Scientist: The target is a MalT-like TPR region domain-containing protein from Mucilaginibacter.

Target sequence: MSAYLLLEREKAVMKAAQHHMRFHQYYEASYNFSALAELYVMENRLSEAKWYYLQSLLLSRRQGDQWHTFKNLSALGLIKADLGDIGQAQQDLSEARSIAVAMGRKTDVVDVDAKIYYVRTNKIWLPKSELRYADAAELPVKIK

Starting minibinder: NEFDIEKFSEEVMEIAMEAFKMPAKSQVKIFKAIVKLLDKVIKEAEDEDDPDEDLIKQLKFMKKFFENDLDYAKEQYKKSLK

Computed backbone of the complex, before any changes:
Amino acid sequence: MSAYLLLEREKAVMKAAQHHMRFHQYYEASYNFSALAELYVMENRLSEAKWYYLQSLLLSRRQGDQWHTFKNLSALGLIKADLGDIGQAQQDLSEARSIAVAMGRKTDVVDVDAKIYYVRTNKIWLPKSELRYADAAELPVKIK
Amino acid sequence: NEFDIEKFSEEVMEIAMEAFKMPAKSQVKIFKAIVKLLDKVIKEAEDEDDPDEDLIKQLKFMKKFFENDLDYAKEQYKKSLK
Repeated sequence: MSAYLLLEREKAVMKAAQHHMRFHQYYEASYNFSALAELYVMENRLSEAKWYYLQSLLLSRRQGDQWHTFKNLSALGLIKADLGDIGQAQQDLSEARSIAVAMGRKTDVVDVDAKIYYVRTNKIWLPKSELRYADAAELPVKIK
Repeated sequence: NEFDIEKFSEEVMEIAMEAFKMPAKSQVKIFKAIVKLLDKVIKEAEDEDDPDEDLIKQLKFMKKFFENDLDYAKEQYKKSLK
């Protein structure tokens, strides 16, 4: 996606997020915030992406949206690990795993376990794939 | 004591959520206070001996988000006077 198209998409999603917050549409706002976070990941702006995933997580928890809460925690875990916050990353992924178990989603438990293993064993800062945070479990893991 | 951006962000966002339920004049007052608080917290973070650049980026980004809310509230208040 071109830098121009990314900027236009960011503006549109930001406008939607603030509209939904103003009108107390927190379910929709939570998805707007995670969509913004994904766009910032594509731009390699991890600190900003982290902030939007945190707001999405706050809202998804308040809405009782287990699926979205799981997705937000999974993305946050990888972002925090890449920012050097390994302990917090493992905390978020542990909670994501518990939610996947509670939902009975066996494939998602396996996917989170792979992320936990990656965080625990990754000793080299590798170039990031923007898509690895966007809940794309089928994306290849980088080989050292 | 390490600054907990996650708890801070949560508390500020909860205040903002309550502010959106209020008349525009009250929203202006509240979002001004939020922006002022963020200015203070950012300055304190920048003045640390070993500043946490990730934290400072998040705080500045958070400030920009609520400045948009302040501007919108000012517009709505201005319209309400007509």

All structures and outcomes here are computed predictions, not measurements.

What does E10→K do to the binder?

Colleague: Predicted binding stays about the same, so the starting design stands. Either side chain rests against target L58, suggesting that charge matters little at this spot on helix 1.

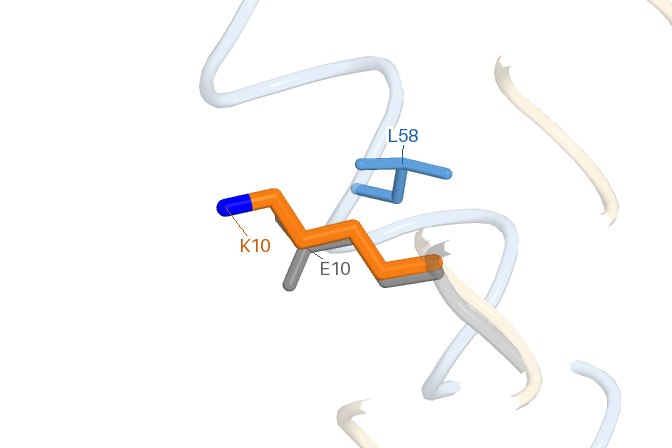
E10→K beside target L58, with the old side chain gray, the new one orange and target residues blue. Here and below, any dashes link polar atoms that lie close in one sampled model; some don't hold up in repeat predictions, and the text doesn't count them.

Scientist: What about M17→D/Q58→I?

Colleague: This variant is predicted to bind far more weakly. Binder M17 lies against target Y26, L59 and R62. Aspartate hydrogen-bonds to target H24 and Y26 but gives up L59 and R62, while binder M13 loses target L58. On helix 3, I58 keeps target S47 and W51 but drops K50. A short, charged group may suit methionine's greasy site poorly, though the edits aren't separated.

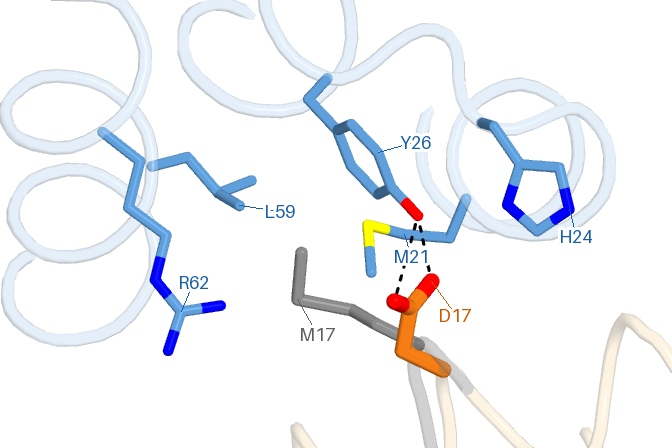
M17→D with target H24, Y26, L59 and R62.

Scientist: And E6→D/S9→D/F20→E?

Colleague: Much weaker binding is predicted. Binder D6 keeps the salt bridge to target K80, and D9 adds a hydrogen bond to target Q55. However, position 20 loses target M21, and binder K57 leaves target S47. Losing the ring may contribute, but no single edit can be blamed.

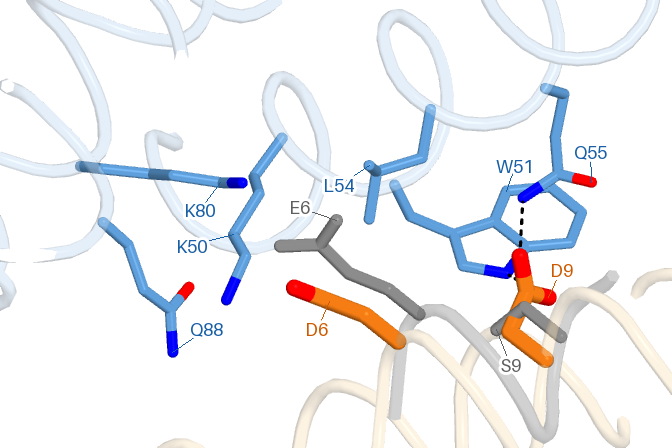
E6→D and S9→D with target W51, L54, Q55 and K80.

Scientist: How does F20→W/N68→E/K82→Q fare?

Colleague: It is predicted to bind more tightly and becomes the best design so far. Binder N68 only grazes target Q18 and R22, whereas the longer glutamate hydrogen-bonds to Q18. Tryptophan keeps target R22 but leaves M21, which binder M17 now reaches. Position 82 makes no lasting contact. The gain could come from the new bond or the rearranged packing.

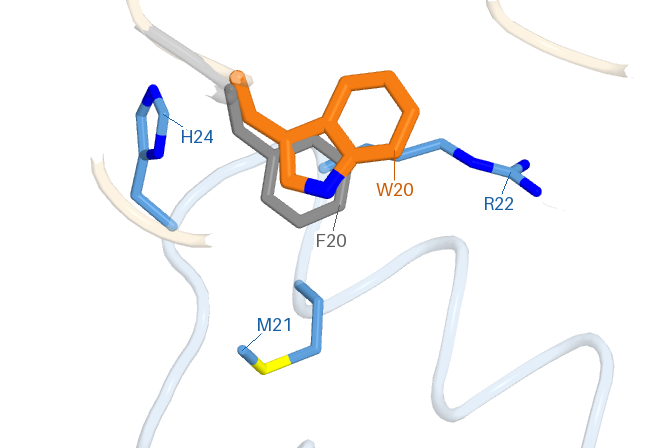
F20→W with target M21, R22 and H24.

Scientist: With those carried forward, what does Q58→A do?

Colleague: It makes little difference to predicted binding. Alanine gives up target S47, and binder F65 loses its backbone hydrogen bond with target Q18, so neither contact seems essential.

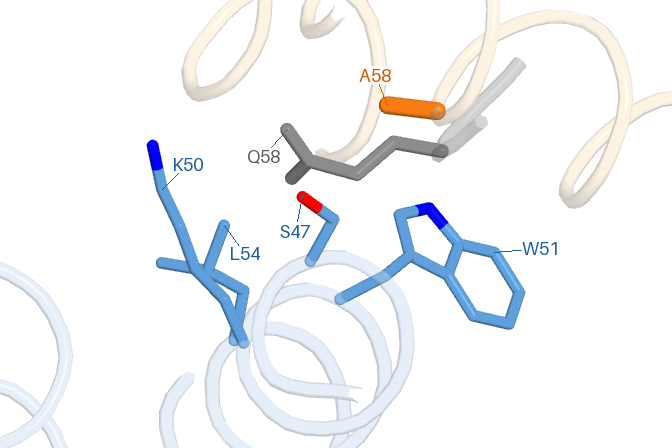
Q58→A with target S47, K50 and W51.

Scientist: What about E6→D/K21→D/E68→F?

Colleague: Expected binding is similar, and the edits aren't kept. Binder D6 retains target L54 and K80 and adds a salt bridge to K50. Position 21 trades packing for a hydrogen bond with target H24, while position 68 does the reverse at target Q18. These exchanges may balance out.

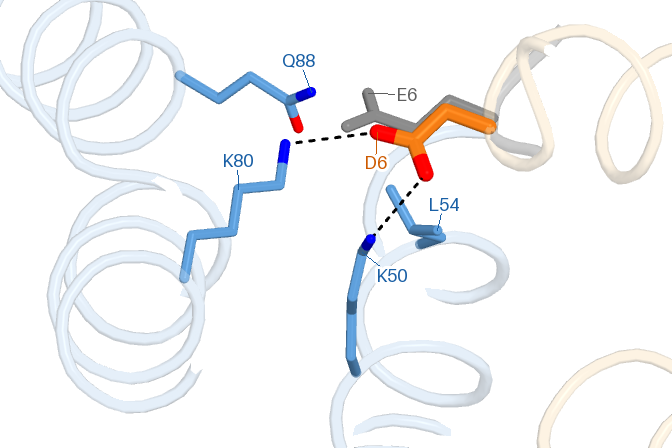
E6→D with target K50, L54 and K80.

Scientist: And E6→I/D54→L/F65→L?

Colleague: That variant is predicted to bind far more weakly, and its pose changes. Binder E6's salt bridge to target K80 disappears, as do D54's hydrogen bond to target S47 and F65's seat among target M14, Q18, F33 and W51. Leucine 65 instead meets target A114 and L126. Removing polar pairings and an aromatic ring together probably leaves too little to hold the original placement.

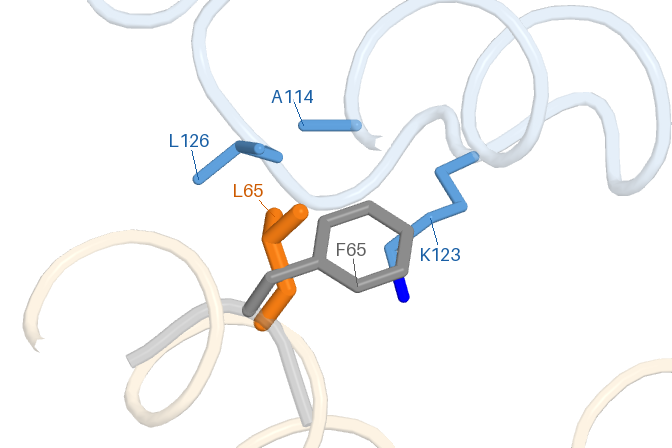
F65→L with target A114, K123 and L126, the old binder laid onto the new pose.

Scientist: What happens with D69→A?

Colleague: Tighter binding is predicted, making this the best design so far. Aspartate only brushes target Q18 and R22, and alanine only Q18, so direct contacts explain little. Binder W20 does gain target M21. Perhaps removing a poorly paired charge lets nearby groups settle closer.

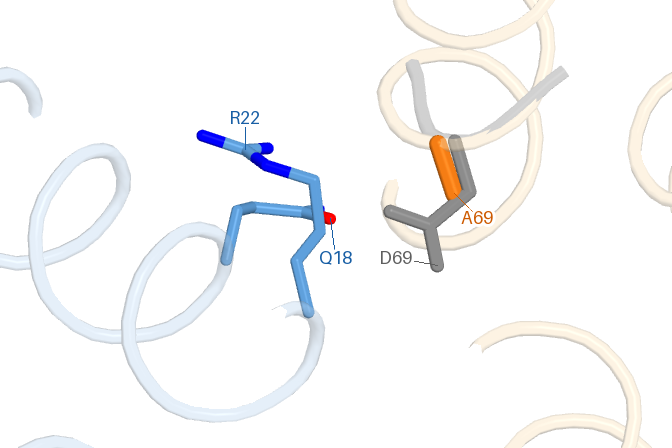
D69→A with target Q18 and R22.

Scientist: Building on that, what about E2→D/E68→A?

Colleague: Modelled binding hardly moves. Binder position 2 sits in a loop without a regular partner. Alanine 68 largely withdraws from target Q18, suggesting that glutamate's contact there contributes little in this design.

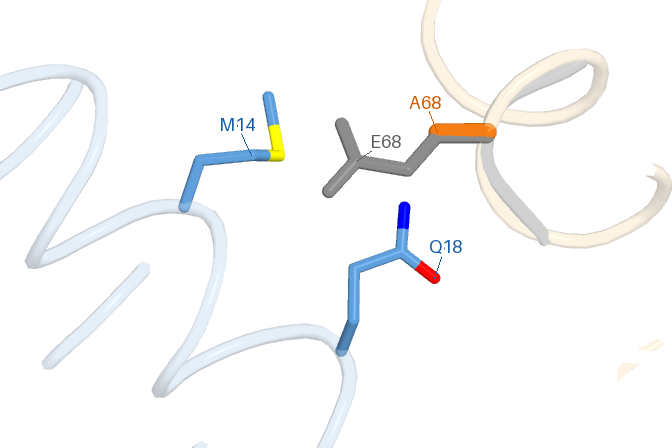
E68→A with target M14 and Q18.

Scientist: How about M17→W/Y72→N?

Colleague: The prediction is that it binds much more weakly. Tryptophan gains target L58 but loses Y26, and asparagine scarcely reaches target R22, where the tyrosine rests. Binder F61 also loses target W51 and Y52. The bulky indole might shift the helices, or the missing tyrosine might be the cost.

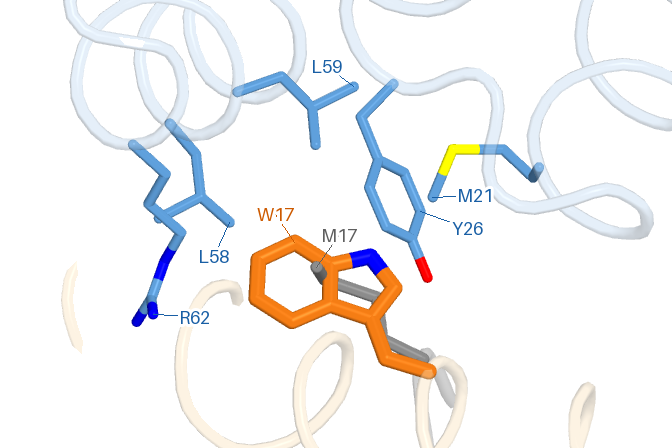
M17→W with target M21, Y26, L58, L59 and R62.

Scientist: And E6→Y/F65→I?

Colleague: Far weaker binding is expected, and the placement is too uncertain to describe new contacts. The edits remove the acid that pairs with target K80 and the ring that meets target F33 and W51. Both positions also change in the variant that shifts pose, so at least one probably matters.

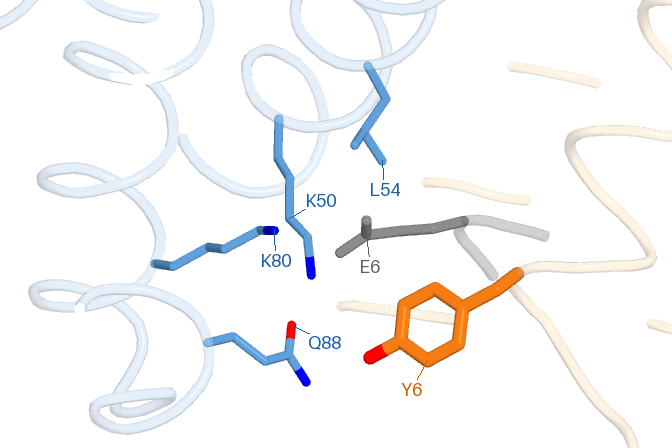
E6→Y with target K50, L54 and K80, the variant laid onto the earlier design's pose.

Scientist: What does W20→D/F61→A/E68→D give?

Colleague: It is predicted to bind about as tightly as the best design so far. Binder D20 loses target M21, keeps R22 and gains a backbone hydrogen bond with H24. Alanine 61 retains only target E48, and D68 stays on target Q18. Binder D54 gains a salt bridge to target K50, though it also nears the like-charged D85. Apparently neither ring is indispensable.

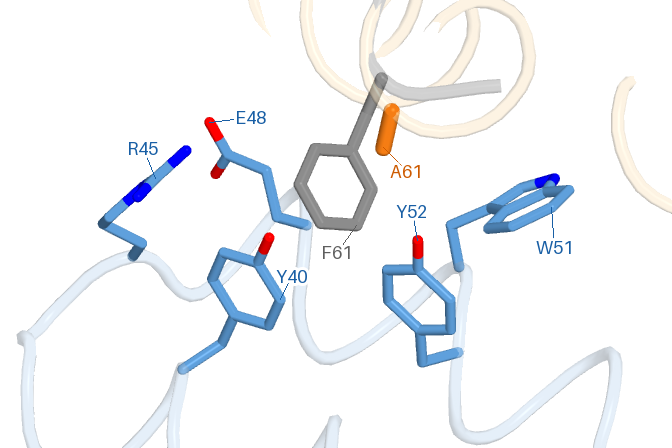
F61→A with target Y40, E48, W51 and Y52.

Scientist: And K57→R?

Colleague: Predicted affinity is essentially unchanged. Both long, positive side chains lean on target S47, and arginine finds no additional partner.

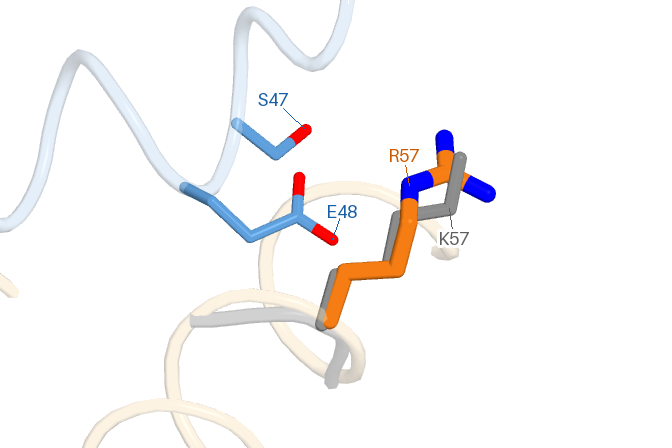
K57→R with target S47 and E48.

Scientist: What about F65→Y?

Colleague: The variant is expected to bind comparably. Tyrosine preserves the contacts with target M14, Q18, F33 and W51, although binder W20 slips off target M21. The site seems to accept an added hydroxyl without rewarding it.

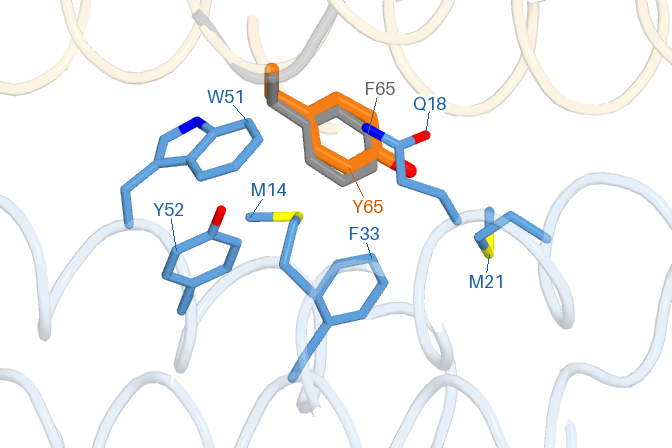
F65→Y with target M14, Q18, F33 and W51.

Scientist: How does E2→Q/K64→E fare?

Colleague: Computed binding holds level. Neither binder position engages the target consistently, before or after, which fits that result.

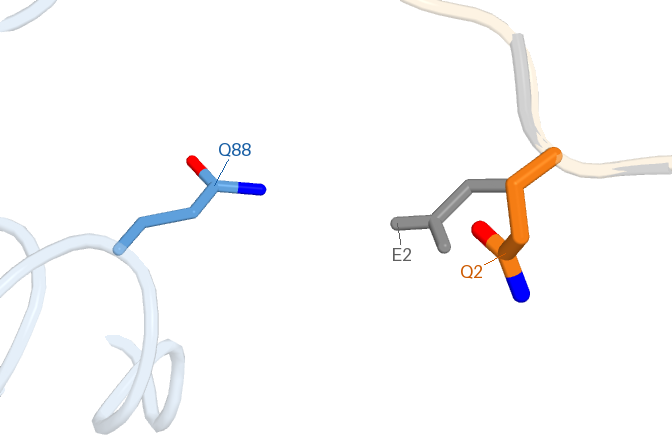
E2→Q with target Q88.

Scientist: And E2→L/E6→L/Q58→D?

Colleague: This one is predicted to bind far more weakly. Binder L2 stays unengaged, and L6 keeps target L54 but cannot pair with K80. Aspartate 58 forms a salt bridge to target K50 while leaving S47. Along helix 1, binder S9 switches from target W51 to Q55, M13 loses target Q55, and M17 loses target L59. Every variant lacking an acid at position 6 fares badly in the predictions, though always alongside other edits.

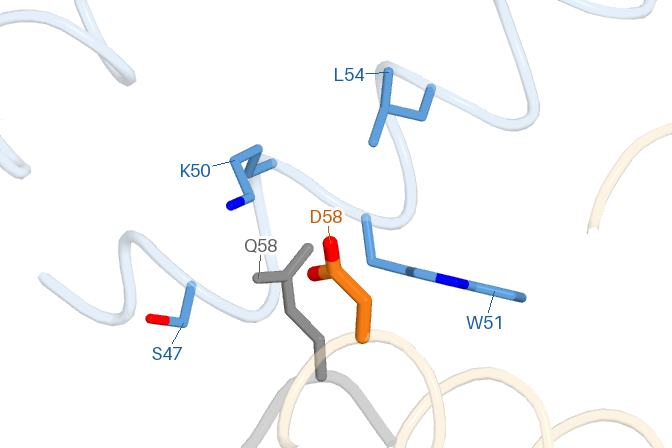
Q58→D with target S47, K50 and W51.

Scientist: What about K57→N/Q58→I?

Colleague: No real change in binding is predicted. The shorter N57 nearly loses target S47, while I58 keeps it and swaps target K50 for W51. Binder S9 gains a hydrogen bond to target Q55. Since isoleucine is tolerated here, M17→D looks the likelier cause of the earlier M17→D/Q58→I setback.

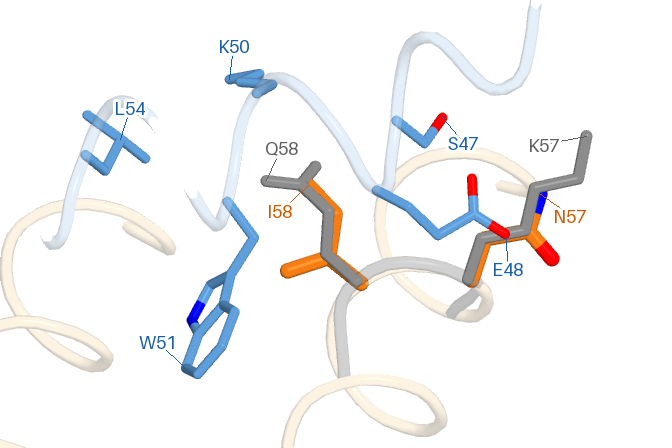
K57→N and Q58→I with target S47, K50 and W51.

Scientist: What happens with F61→A/E75→K?

Colleague: It is predicted to bind more tightly, and both edits join the best design so far. Alanine gives up target Y40, W51 and Y52, keeping E48, and binder M17 loses target M21. Meanwhile, salt bridges form from binder D54 to target K50 and from binder K64 to target E10. A smaller residue may let helix 3 settle into these pairings. Still, the earlier variant containing F61→A shows no gain, and binder K75, though without a stable contact, could act through its charge.

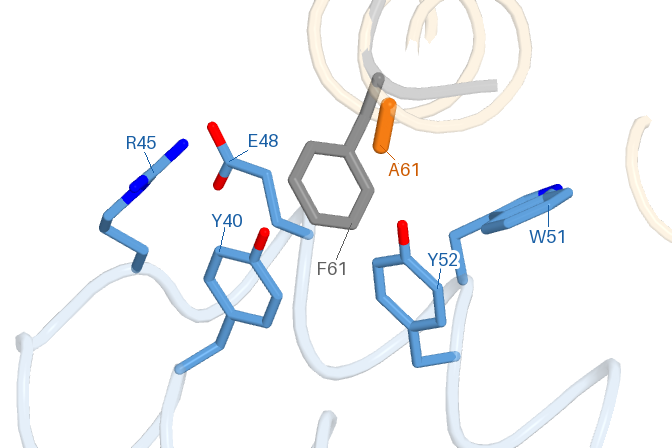
F61→A with target Y40, E48, W51 and Y52.

Scientist: From there, what does K57→R/E68→N do?

Colleague: Predicted binding is much the same, so neither edit stays. Binder R57 still meets target S47 and N68 still meets target Q18, consistent with both positions being tolerant.

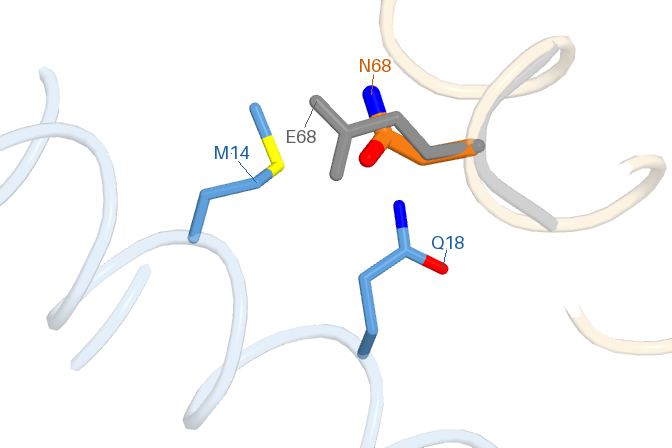
E68→N with target M14 and Q18.

Scientist: Which design is best overall?

Colleague: The one carrying F20→W/F61→A/N68→E/D69→A/E75→K/K82→Q. It is predicted to bind far more tightly than the start, with a confidently modelled interface.

Its sequence: NEFDIEKFSEEVMEIAMEAWKMPAKSQVKIFKAIVKLLDKVIKEAEDEDDPDEDLIKQLKAMKKFFEEALDYAKKQYKKSLQ

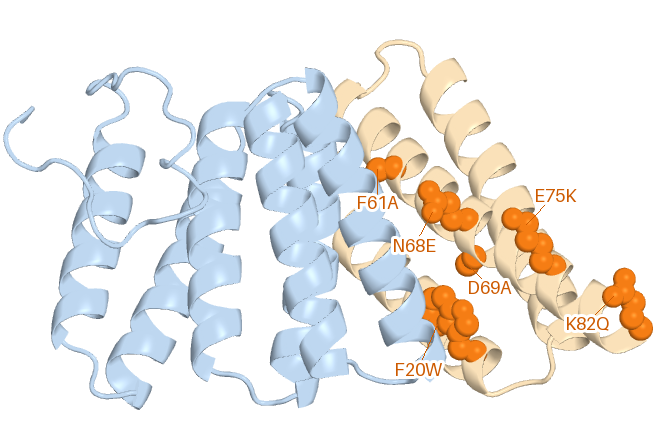
The final complex, with the target pale blue, the binder pale orange and side chains that differ from the start as orange spheres.

Scientist: So what does this target want from a binder?

Colleague: The predictions favor nonpolar packing flanked by salt bridges. On binder helix 1, that means an acid at 6 for target K80 and a flexible methionine at 17 for target Y26 and L59. Binder M13 and E14 also contact this face, but are never varied.

On helix 3, they favor phenylalanine or tyrosine at 65 against target M14, F33 and W51, and alanine over aspartate at 69, the only gain traced to a single edit. The best design also combines A61 with K75, pairs binder D54 and K64 with target K50 and E10, and rests Y72 on target R22. Binder positions 10, 57 and 68 tolerate change.

The things to avoid are losing the acid at 6 or the ring at 65, putting aspartate or tryptophan at 17, and perhaps shortening Y72. Each of those warnings is inferred from combined edits.